Target, an acyl-CoA thioesterase from the Terrabacteria group (possibly a single domain): MDIVPVTTRHLVKNADLNHHGTLFAGRMAEWFVETGLMAAAAFIPVENIVCLNIHNMVFKKPVQLGEIVKFTGKIVLAGRTSLIANICMRVGDTEIVNGFITYVNVGKNGRPIPHNVVIEATREEDIALQEQAKKLHR

Starting nanobody binder, numbered sequentially along the chain: DVQLVESGGGVVQPGGSLRLSCVASGYSISRFIMGWYRQAPGKEREKVAHILLSGYTLYADSAKGRFTISRDESKNTVYLQMNSLRPEDTAAYYCRAWTLFSAPGYWGQGTLVTVSS

The predicted pose of the binder on its target:
């Protein structure tokens, strides 16, 4: 299957702030993980998806009240039972977070089961993301 | 232990509307992905809608544009607003709560919806 990007957006509200008055990192992480989940749900049933590993989250800049954050999630690599997503968070043109998550397709007993997902990276940026994901897969 | 109780089902004419409710007890619904499923007679249970912790929603193609999932954390309740109902929407409707990190989740007992003239 072709890479299918998913976009989510959130307005940063008072309830989302930490005691310093910027977007709480825990809230960002929740949105980050759920954007990757939505990307994976295009390929396998959402009820079969378990989050195995959040490989890296570096918070490059604080995010302020009233800003609109945009997450873009893509499944860039399919293993036998796994899917690896790249998720990027931006405010305007500024990248705040970029990272990878491994999701696993599980059966009723909670054990990993094969999926038939095939990911074809054709765009230059997607090929680069797939190559990065291959290093995390091991 | 979470208990889920659905209500609001009934008999309605085609084109009509119903609002289903799912009241949770034991834990706050804010800790779960909440969803609605349905099972028609002789058919397998199928997904209708989910609402994620962030508030983002996912819909089955059959429900998109007609059904709306929502939640009210102060009442610990999840809703399914069903508009433009069709005879093929006739089913038992079930509420579900689960997390990305806990496999089985919880199910309600179901509420019947019948769409007929």
């Amino acid at each position: 299957m072709d890479i299918v990007p998913v976009t989510t957006r959130h307005l940063v509200k008072n309830a989302d702030l930490n005691h310093h008055g910027t977007l709480f990192a825990g809230r960002m992480a929740e949105w980050f993980v759920e954007t990757g989940l939505m990307a994976a749900a295009a390929f396998i049933p959402v009820e079969n998806i378990v989050c195995l590993n959040i490989h890296n989250m570096v918070f490059k800049k604080p995010v302020q009240l009233g800003e609109i954050v945009k997450f873009t999630g893509k499944i860039v690599l399919a293993g036998r039972t796994s899917l690896i997503a790249n998720i990027c968070m931006r405010v305007g043109d500024t990248e705040i977070v970029n990272g990878f998550i491994t999701y696993v397709n599980v059966g009723k007993n909670g054990r990993p089961i094969p999926h038939n997902v095939v990911i074809e990276a054709t765009r230059e940026e997607d090929i680069a993301l797939q190559e990065q994901a291959k290093k995390l897969h091991r | 232990d979470v208990q889920l109780v659905e209500s609001g089902g009934g008999v309605v004419q085609p084109g009509g509307s119903l609002r289903l409710s799912c009241v949770a007890s034991g834990y706050s619904i804010s800790r779960f992905i909440m969803g609605w499923y349905r099972q028609a007679p002789g058919k397998e249970r199928e997904k209708v809608a989910h609402i994620l912790l962030s508030g983002y929603t996912l819909y089955a193609d059959s429900a998109k544009g007609r059904f709306t999932i929502s939640r009210d954390e102060s009442k610990n309740t999840v809703y399914l607003q069903m508009n433009s109902l069709r005879p093929e929407d006739t089913a038992a409707y079930y509420c579900r709560a689960w997390t990305l990190f806990s496999a089985p989740g919880y199910w309600g007992q179901g509420t019947l919806v019948t769409v007929s003239s």

All structures and reported effects were computed predictions, not measurements.

## Trial 1: positions 54 and 96

Predicted binding strength for p.Ser54Asn + p.Arg96Tyr was lower than for the parent, the starting design. Binder Ser54, in CDR2, had hydrogen-bonded to the target's helical Glu34 through both backbone and side chain, while Arg96, in CDR3, had only grazed target Glu47. The variant could not be placed reliably on the target. Asparagine may have fitted the Glu34 site less well, or tyrosine may have cost a useful positive charge, but the effects were not separable. The parent was retained.

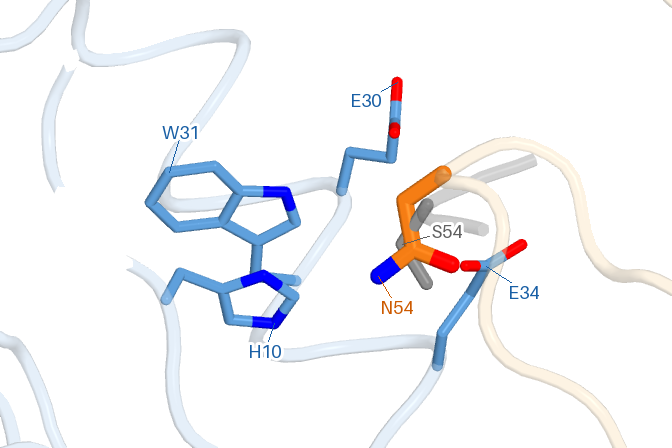
Binder p.Ser54Asn laid onto the parent's pose, with the old side chain in gray, the new one in orange and target His10, Glu30, Trp31 and Glu34 in blue. Each close-up shows one of several predicted models, with close polar atoms joined by dashes; some don't hold up in repeat predictions, and the text doesn't count them.

## Trial 2: positions 53 and 98

Swapping in p.Leu53Thr + p.Trp98Phe left predicted binding about level with the parent. In CDR2, binder Leu53 had rested against target Glu30 and Glu34. Thr53 hydrogen-bonded to both, as a hydroxyl can with carboxylates, and preserved the backbone bond to Glu34. In CDR3, Trp98 had covered target Val46 and Glu47, whereas the smaller Phe98 reached only Glu47. Gain and loss may have cancelled, and neither substitution was kept.

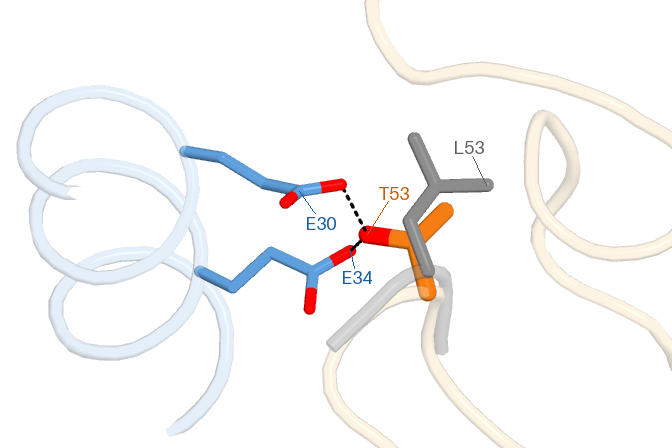
Binder p.Leu53Thr with target Glu30 and Glu34.

## Trial 3: positions 56 and 98

Carrying p.Tyr56Leu + p.Trp98Phe, the binder was predicted to attach more firmly than the parent. Binder Tyr56, in CDR2, had lain against target Thr8, His10 and Met38 and hydrogen-bonded to the backbone of Arg9. Leu56 retained only Thr8 and Met38, while Phe98 this time touched both target Val46 and Glu47. Binder Ser54 also gained a backbone hydrogen bond to target Glu30.

A compact aliphatic side chain may have suited the methionine surface and let CDR2 settle differently, although neither substitution was tested alone. The variant became the parent.

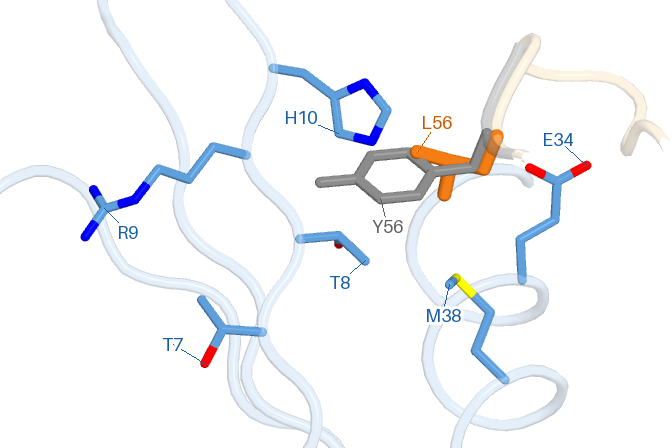
Binder p.Tyr56Leu with target Thr8, Arg9, His10, Glu34 and Met38.

## Trial 4: position 100

Predicted binding with p.Leu100Ala worsened sharply. Binder Leu100, in CDR3, had nestled against Leu37 of the target helix and Ile49 of a strand, while forming a main-chain hydrogen bond with target Cys51. With alanine, no dependable binding arrangement emerged. Trimming the side chain to a methyl group probably removed hydrophobic contact that this particular parent needed. The substitution was not adopted.

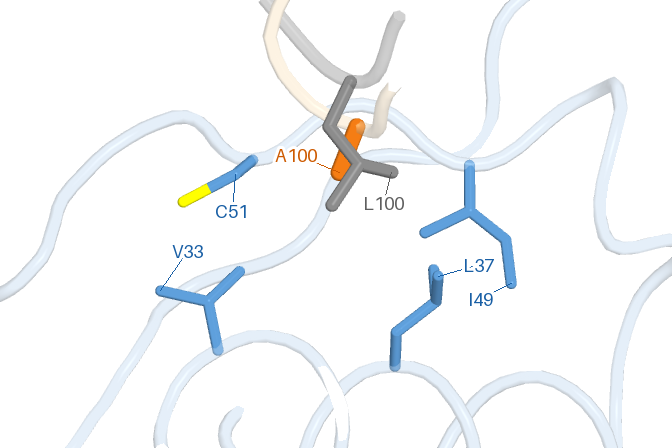
Binder p.Leu100Ala with target Val33, Leu37, Ile49 and Cys51.

## Trial 5: positions 33 and 100

Versus the parent, p.Ile33Asn + p.Leu100Ser was predicted to be a much weaker binder. Binder Ile33, in CDR1, had made marginal contact with target Leu37, which Leu100 also engaged along with Ile49. The variant's position on the target was uncertain. Both substitutions put polar groups beside a hydrophobic surface. Given trial 4, losing Leu100 could have been sufficient, so the effect of Asn33 remained unknown. The parent stood.

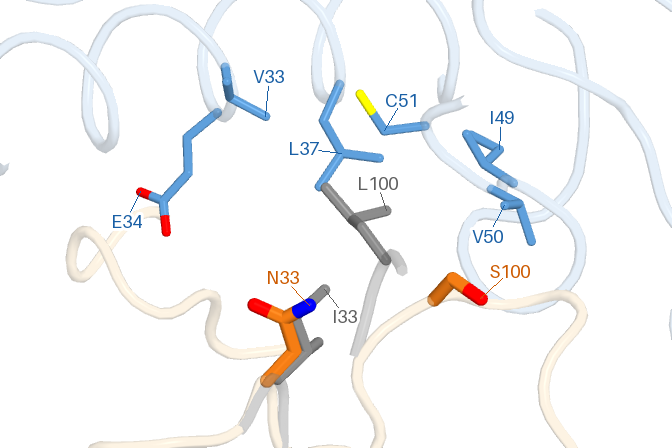
Binder p.Leu100Ser + p.Ile33Asn laid onto the parent's pose, with target Val33, Leu37, Ile49 and Cys51.

## Trial 6: position 96

Binding strength for p.Arg96Lys was predicted to be higher than for the parent. Like the arginine, binder Lys96 only brushed target Glu47, and the backbone bond from binder Ser54 to target Glu30 disappeared. The contacts therefore did not explain the gain. Lysine may have held a positive charge near the acidic loop residue with less bulk. The substitution was carried forward.

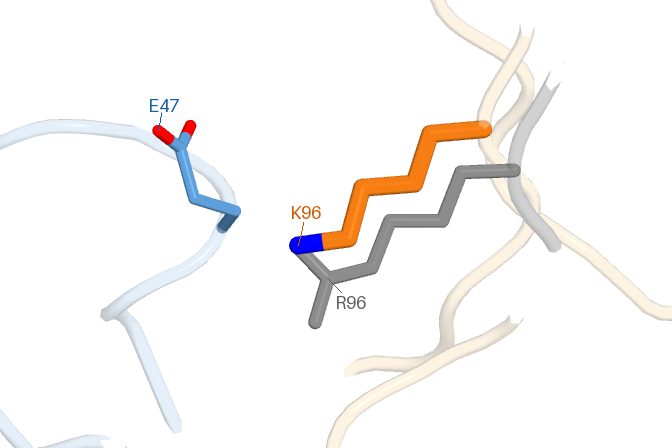
Binder p.Arg96Lys with target Glu47.

## Trial 7: positions 50 and 53

With p.His50Asn + p.Leu53His swapped into CDR2, the binder was expected to bind much like the parent. Binder Asn50 touched target Val46 as the histidine had, and His53 maintained the backbone hydrogen bond to target Glu34. Binder Leu58 gained contact with Val46. Because a backbone bond needs no particular side chain, position 53 plausibly had latitude, consistent with trial 2. The parent was unchanged.

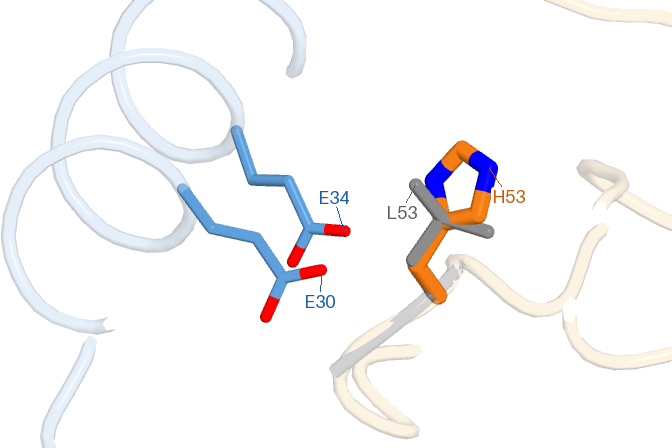
Binder p.Leu53His with target Glu30 and Glu34.

## Trial 8: positions 52 and 100

Carrying p.Leu52Phe + p.Leu100Ala, the binder was predicted to hold the target more firmly. In CDR2, binder Leu52 had contacted Glu34, Leu37 and Met38 on the target helix. Phe52 kept these and extended to Val46 in the target loop. Binder Ala100 lost target Ile49 but preserved the Leu37 contact and the main-chain bond with Cys51.

The alanine substitution had been very damaging alone in trial 4. Since positions 52 and 100 both met target Leu37, the larger ring may have compensated for the smaller side chain, or benefited from the room it left. However, Phe52 was not tested alone, and the parent had also acquired Lys96 in the interim. Both substitutions entered the parent.

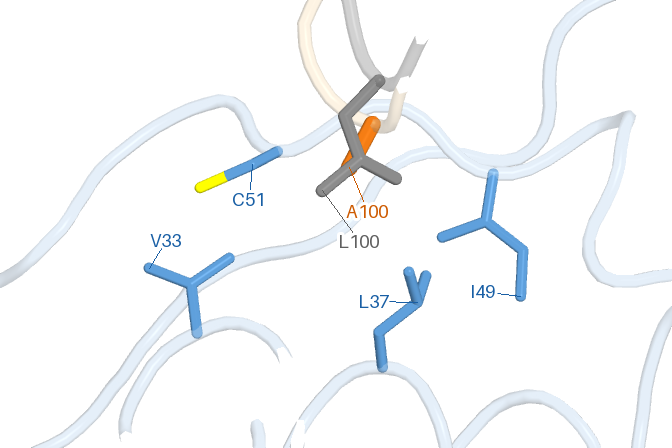
Binder p.Leu100Ala with target Val33, Leu37, Ile49 and Cys51.

## Trial 9: positions 32 and 99

Predicted binding with p.Phe32Tyr + p.Thr99Ser held roughly steady. Binder position 32, in CDR1, had no consistent target contact with either ring. In CDR3, Thr99 had skimmed target Ile49, and Ser99 no longer did. Both sites appeared too peripheral for these small changes to matter, and the pair was set aside.

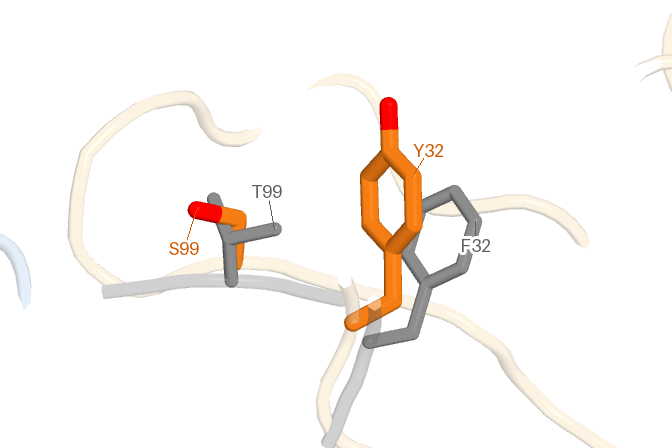
Binder p.Thr99Ser + p.Phe32Tyr, with no target residue near enough to be drawn.

## Trial 10: position 99

Versus the parent, p.Thr99Ser alone was predicted to be about as good a binder. The faint contact with target Ile49 was again lost, suggesting that the threonine methyl group contributed little. The parent kept Thr99.

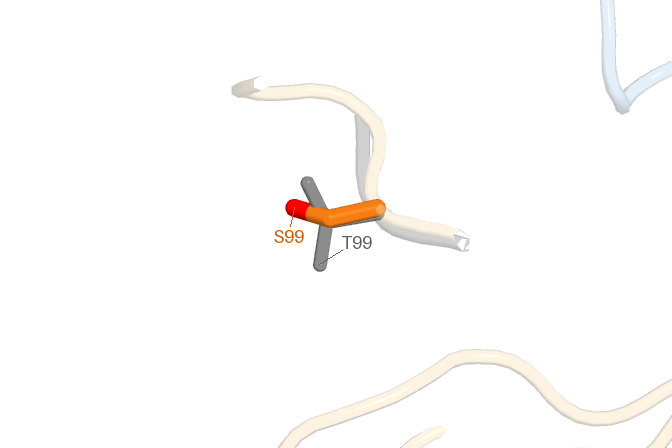
Binder p.Thr99Ser, with no target residue within drawing range.

## Trial 11: positions 28 and 32

Computed binding strength for p.Ser28Thr + p.Phe32Tyr was about level with the parent. Neither CDR1 position engaged the target consistently before or after substitution, so the added methyl and hydroxyl groups presumably found no partner there. Neither was retained.

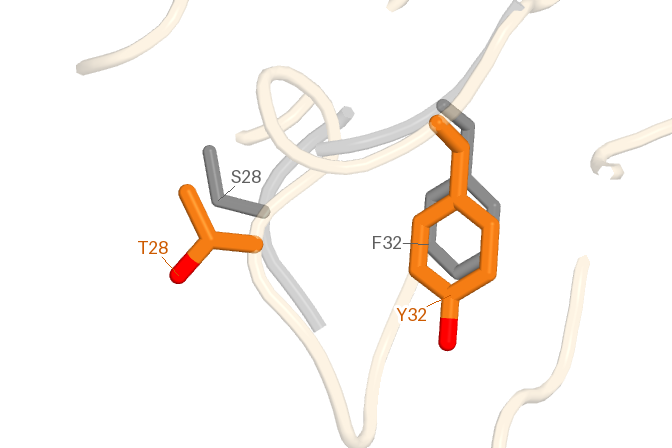
Binder p.Ser28Thr + p.Phe32Tyr, with no target residue close enough to appear.

## Trial 12: position 28

Swapping in p.Ser28Thr alone produced a binder predicted to behave like the parent. Threonine, like serine, made no lasting target contact, in agreement with trial 11. The parent kept Ser28.

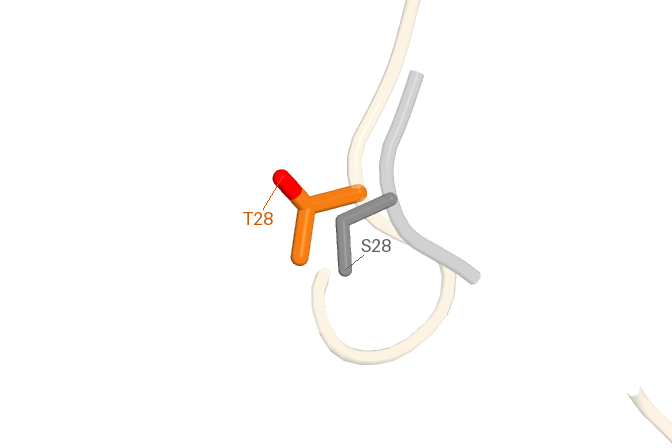
Binder p.Ser28Thr, with no target residue near enough to be shown.

## Trial 13: positions 56 and 101

Carrying p.Leu56Arg + p.Phe101Tyr, the binder was predicted to attach far less firmly. In the parent, binder Leu56 lay against target Thr8, His10 and Met38, and Phe101, in CDR3, against target Val33 and Cys51. No trustworthy placement was obtained for the variant. A long, charged side chain beside Met38 or a hydroxyl at the nonpolar Val33 and Cys51 surface could each have been responsible. Both substitutions were discarded.

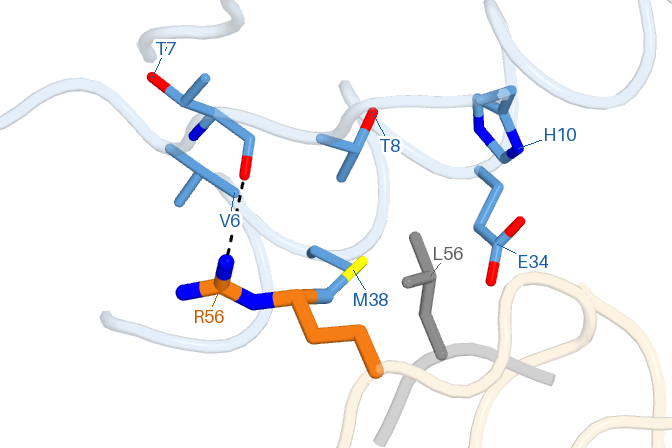
Binder p.Leu56Arg with target Thr8, His10, Glu34 and Met38.

## Trial 14: positions 52 and 100

Binding with p.Phe52Tyr + p.Ala100Val was predicted to worsen greatly. Binder Tyr52 touched the same target residues as Phe52: Glu34, Leu37, Met38 and Val46. Val100 kept the Leu37 contact and the main-chain bond with target Cys51, and also pressed against that cysteine. No lost contact accounted for the decline. The hydroxyl may have been buried without a partner, or the branched valine may have crowded a site shared with the aromatic ring. The parent was retained.

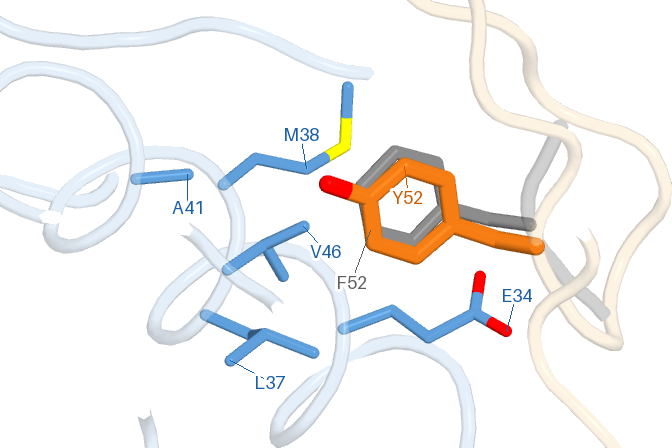
Binder p.Phe52Tyr with target Glu34, Leu37, Met38, Ala41 and Val46.

## Trial 15: positions 98 and 104

Versus the parent, p.Phe98Tyr + p.Pro104Leu was predicted to be a far weaker binder. Binder Tyr98 met target Val46 and Glu47 as Phe98 had, and position 104, also in CDR3, had no stable target contact with either residue. The contacts left the result unexplained. The hydroxyl may have been poorly accommodated, or removing proline may have loosened the loop. Neither substitution was kept.

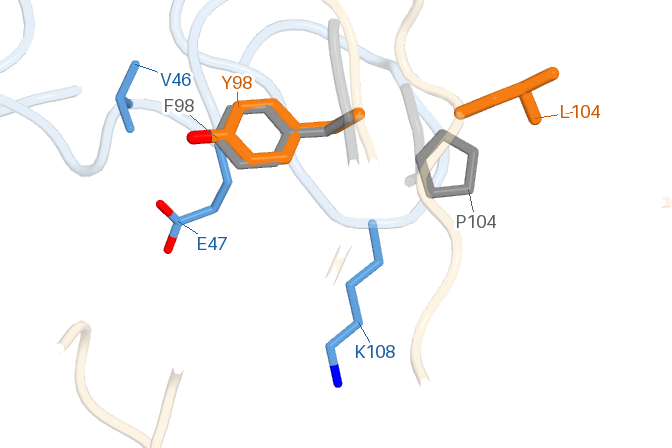
Binder p.Phe98Tyr + p.Pro104Leu with target Val46, Glu47 and Lys108.

## Final design and target preferences

The best design was the variant from trial 8: DVQLVESGGGVVQPGGSLRLSCVASGYSISRFIMGWYRQAPGKEREKVAHIFLSGLTLYADSAKGRFTISRDESKNTVYLQMNSLRPEDTAAYYCKAFTAFSAPGYWGQGTLVTVSS

It carried p.Leu52Phe + p.Tyr56Leu + p.Arg96Lys + p.Trp98Phe + p.Leu100Ala. Its predicted binding was far better than that of the starting design, and the interface was modelled with moderate confidence.

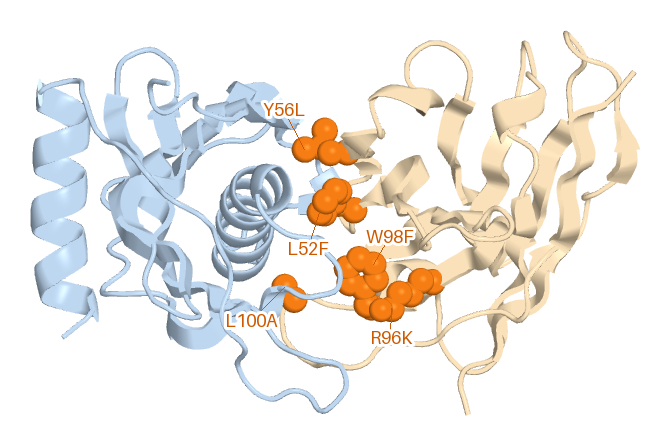
The whole final complex, with the target in pale blue, the binder in pale orange and side chains that differ from the start as orange spheres.

The predictions favored hydrophobic coverage of target Leu37, Met38 and Val46. Binder Phe52 spanned this surface, with Leu56 and Leu58 on Met38, His50 on Val46, and Phe101 nearby on Val33 and Cys51. Position 100 appeared to depend on its surroundings, with leucine favored alongside Leu52 and alanine working alongside Phe52.

Polar contacts bordered this core. Binder Ser54 and the backbone of residue 53 bonded to target Glu34, and the backbone of residue 100 to target Cys51. Target Glu47 was met by Phe98, by Lys96, which was preferred to arginine, and by a hydrogen bond from framework Tyr37. The substitutions tried at binder positions 28, 32, 50, 53 and 99 appeared tolerated but brought no evident gain.

The predictions argued against shrinking Leu100 on its own. They also disfavored variants with tyrosine at 52, 96, 98 or 101, asparagine at 33 or 54, arginine at 56, serine or valine at 100, or leucine at 104, although each was tested only in a pair. Overall, they favored nonpolar side chains of complementary size in the core, with hydrogen bonds and positive charge directed at the target's glutamates.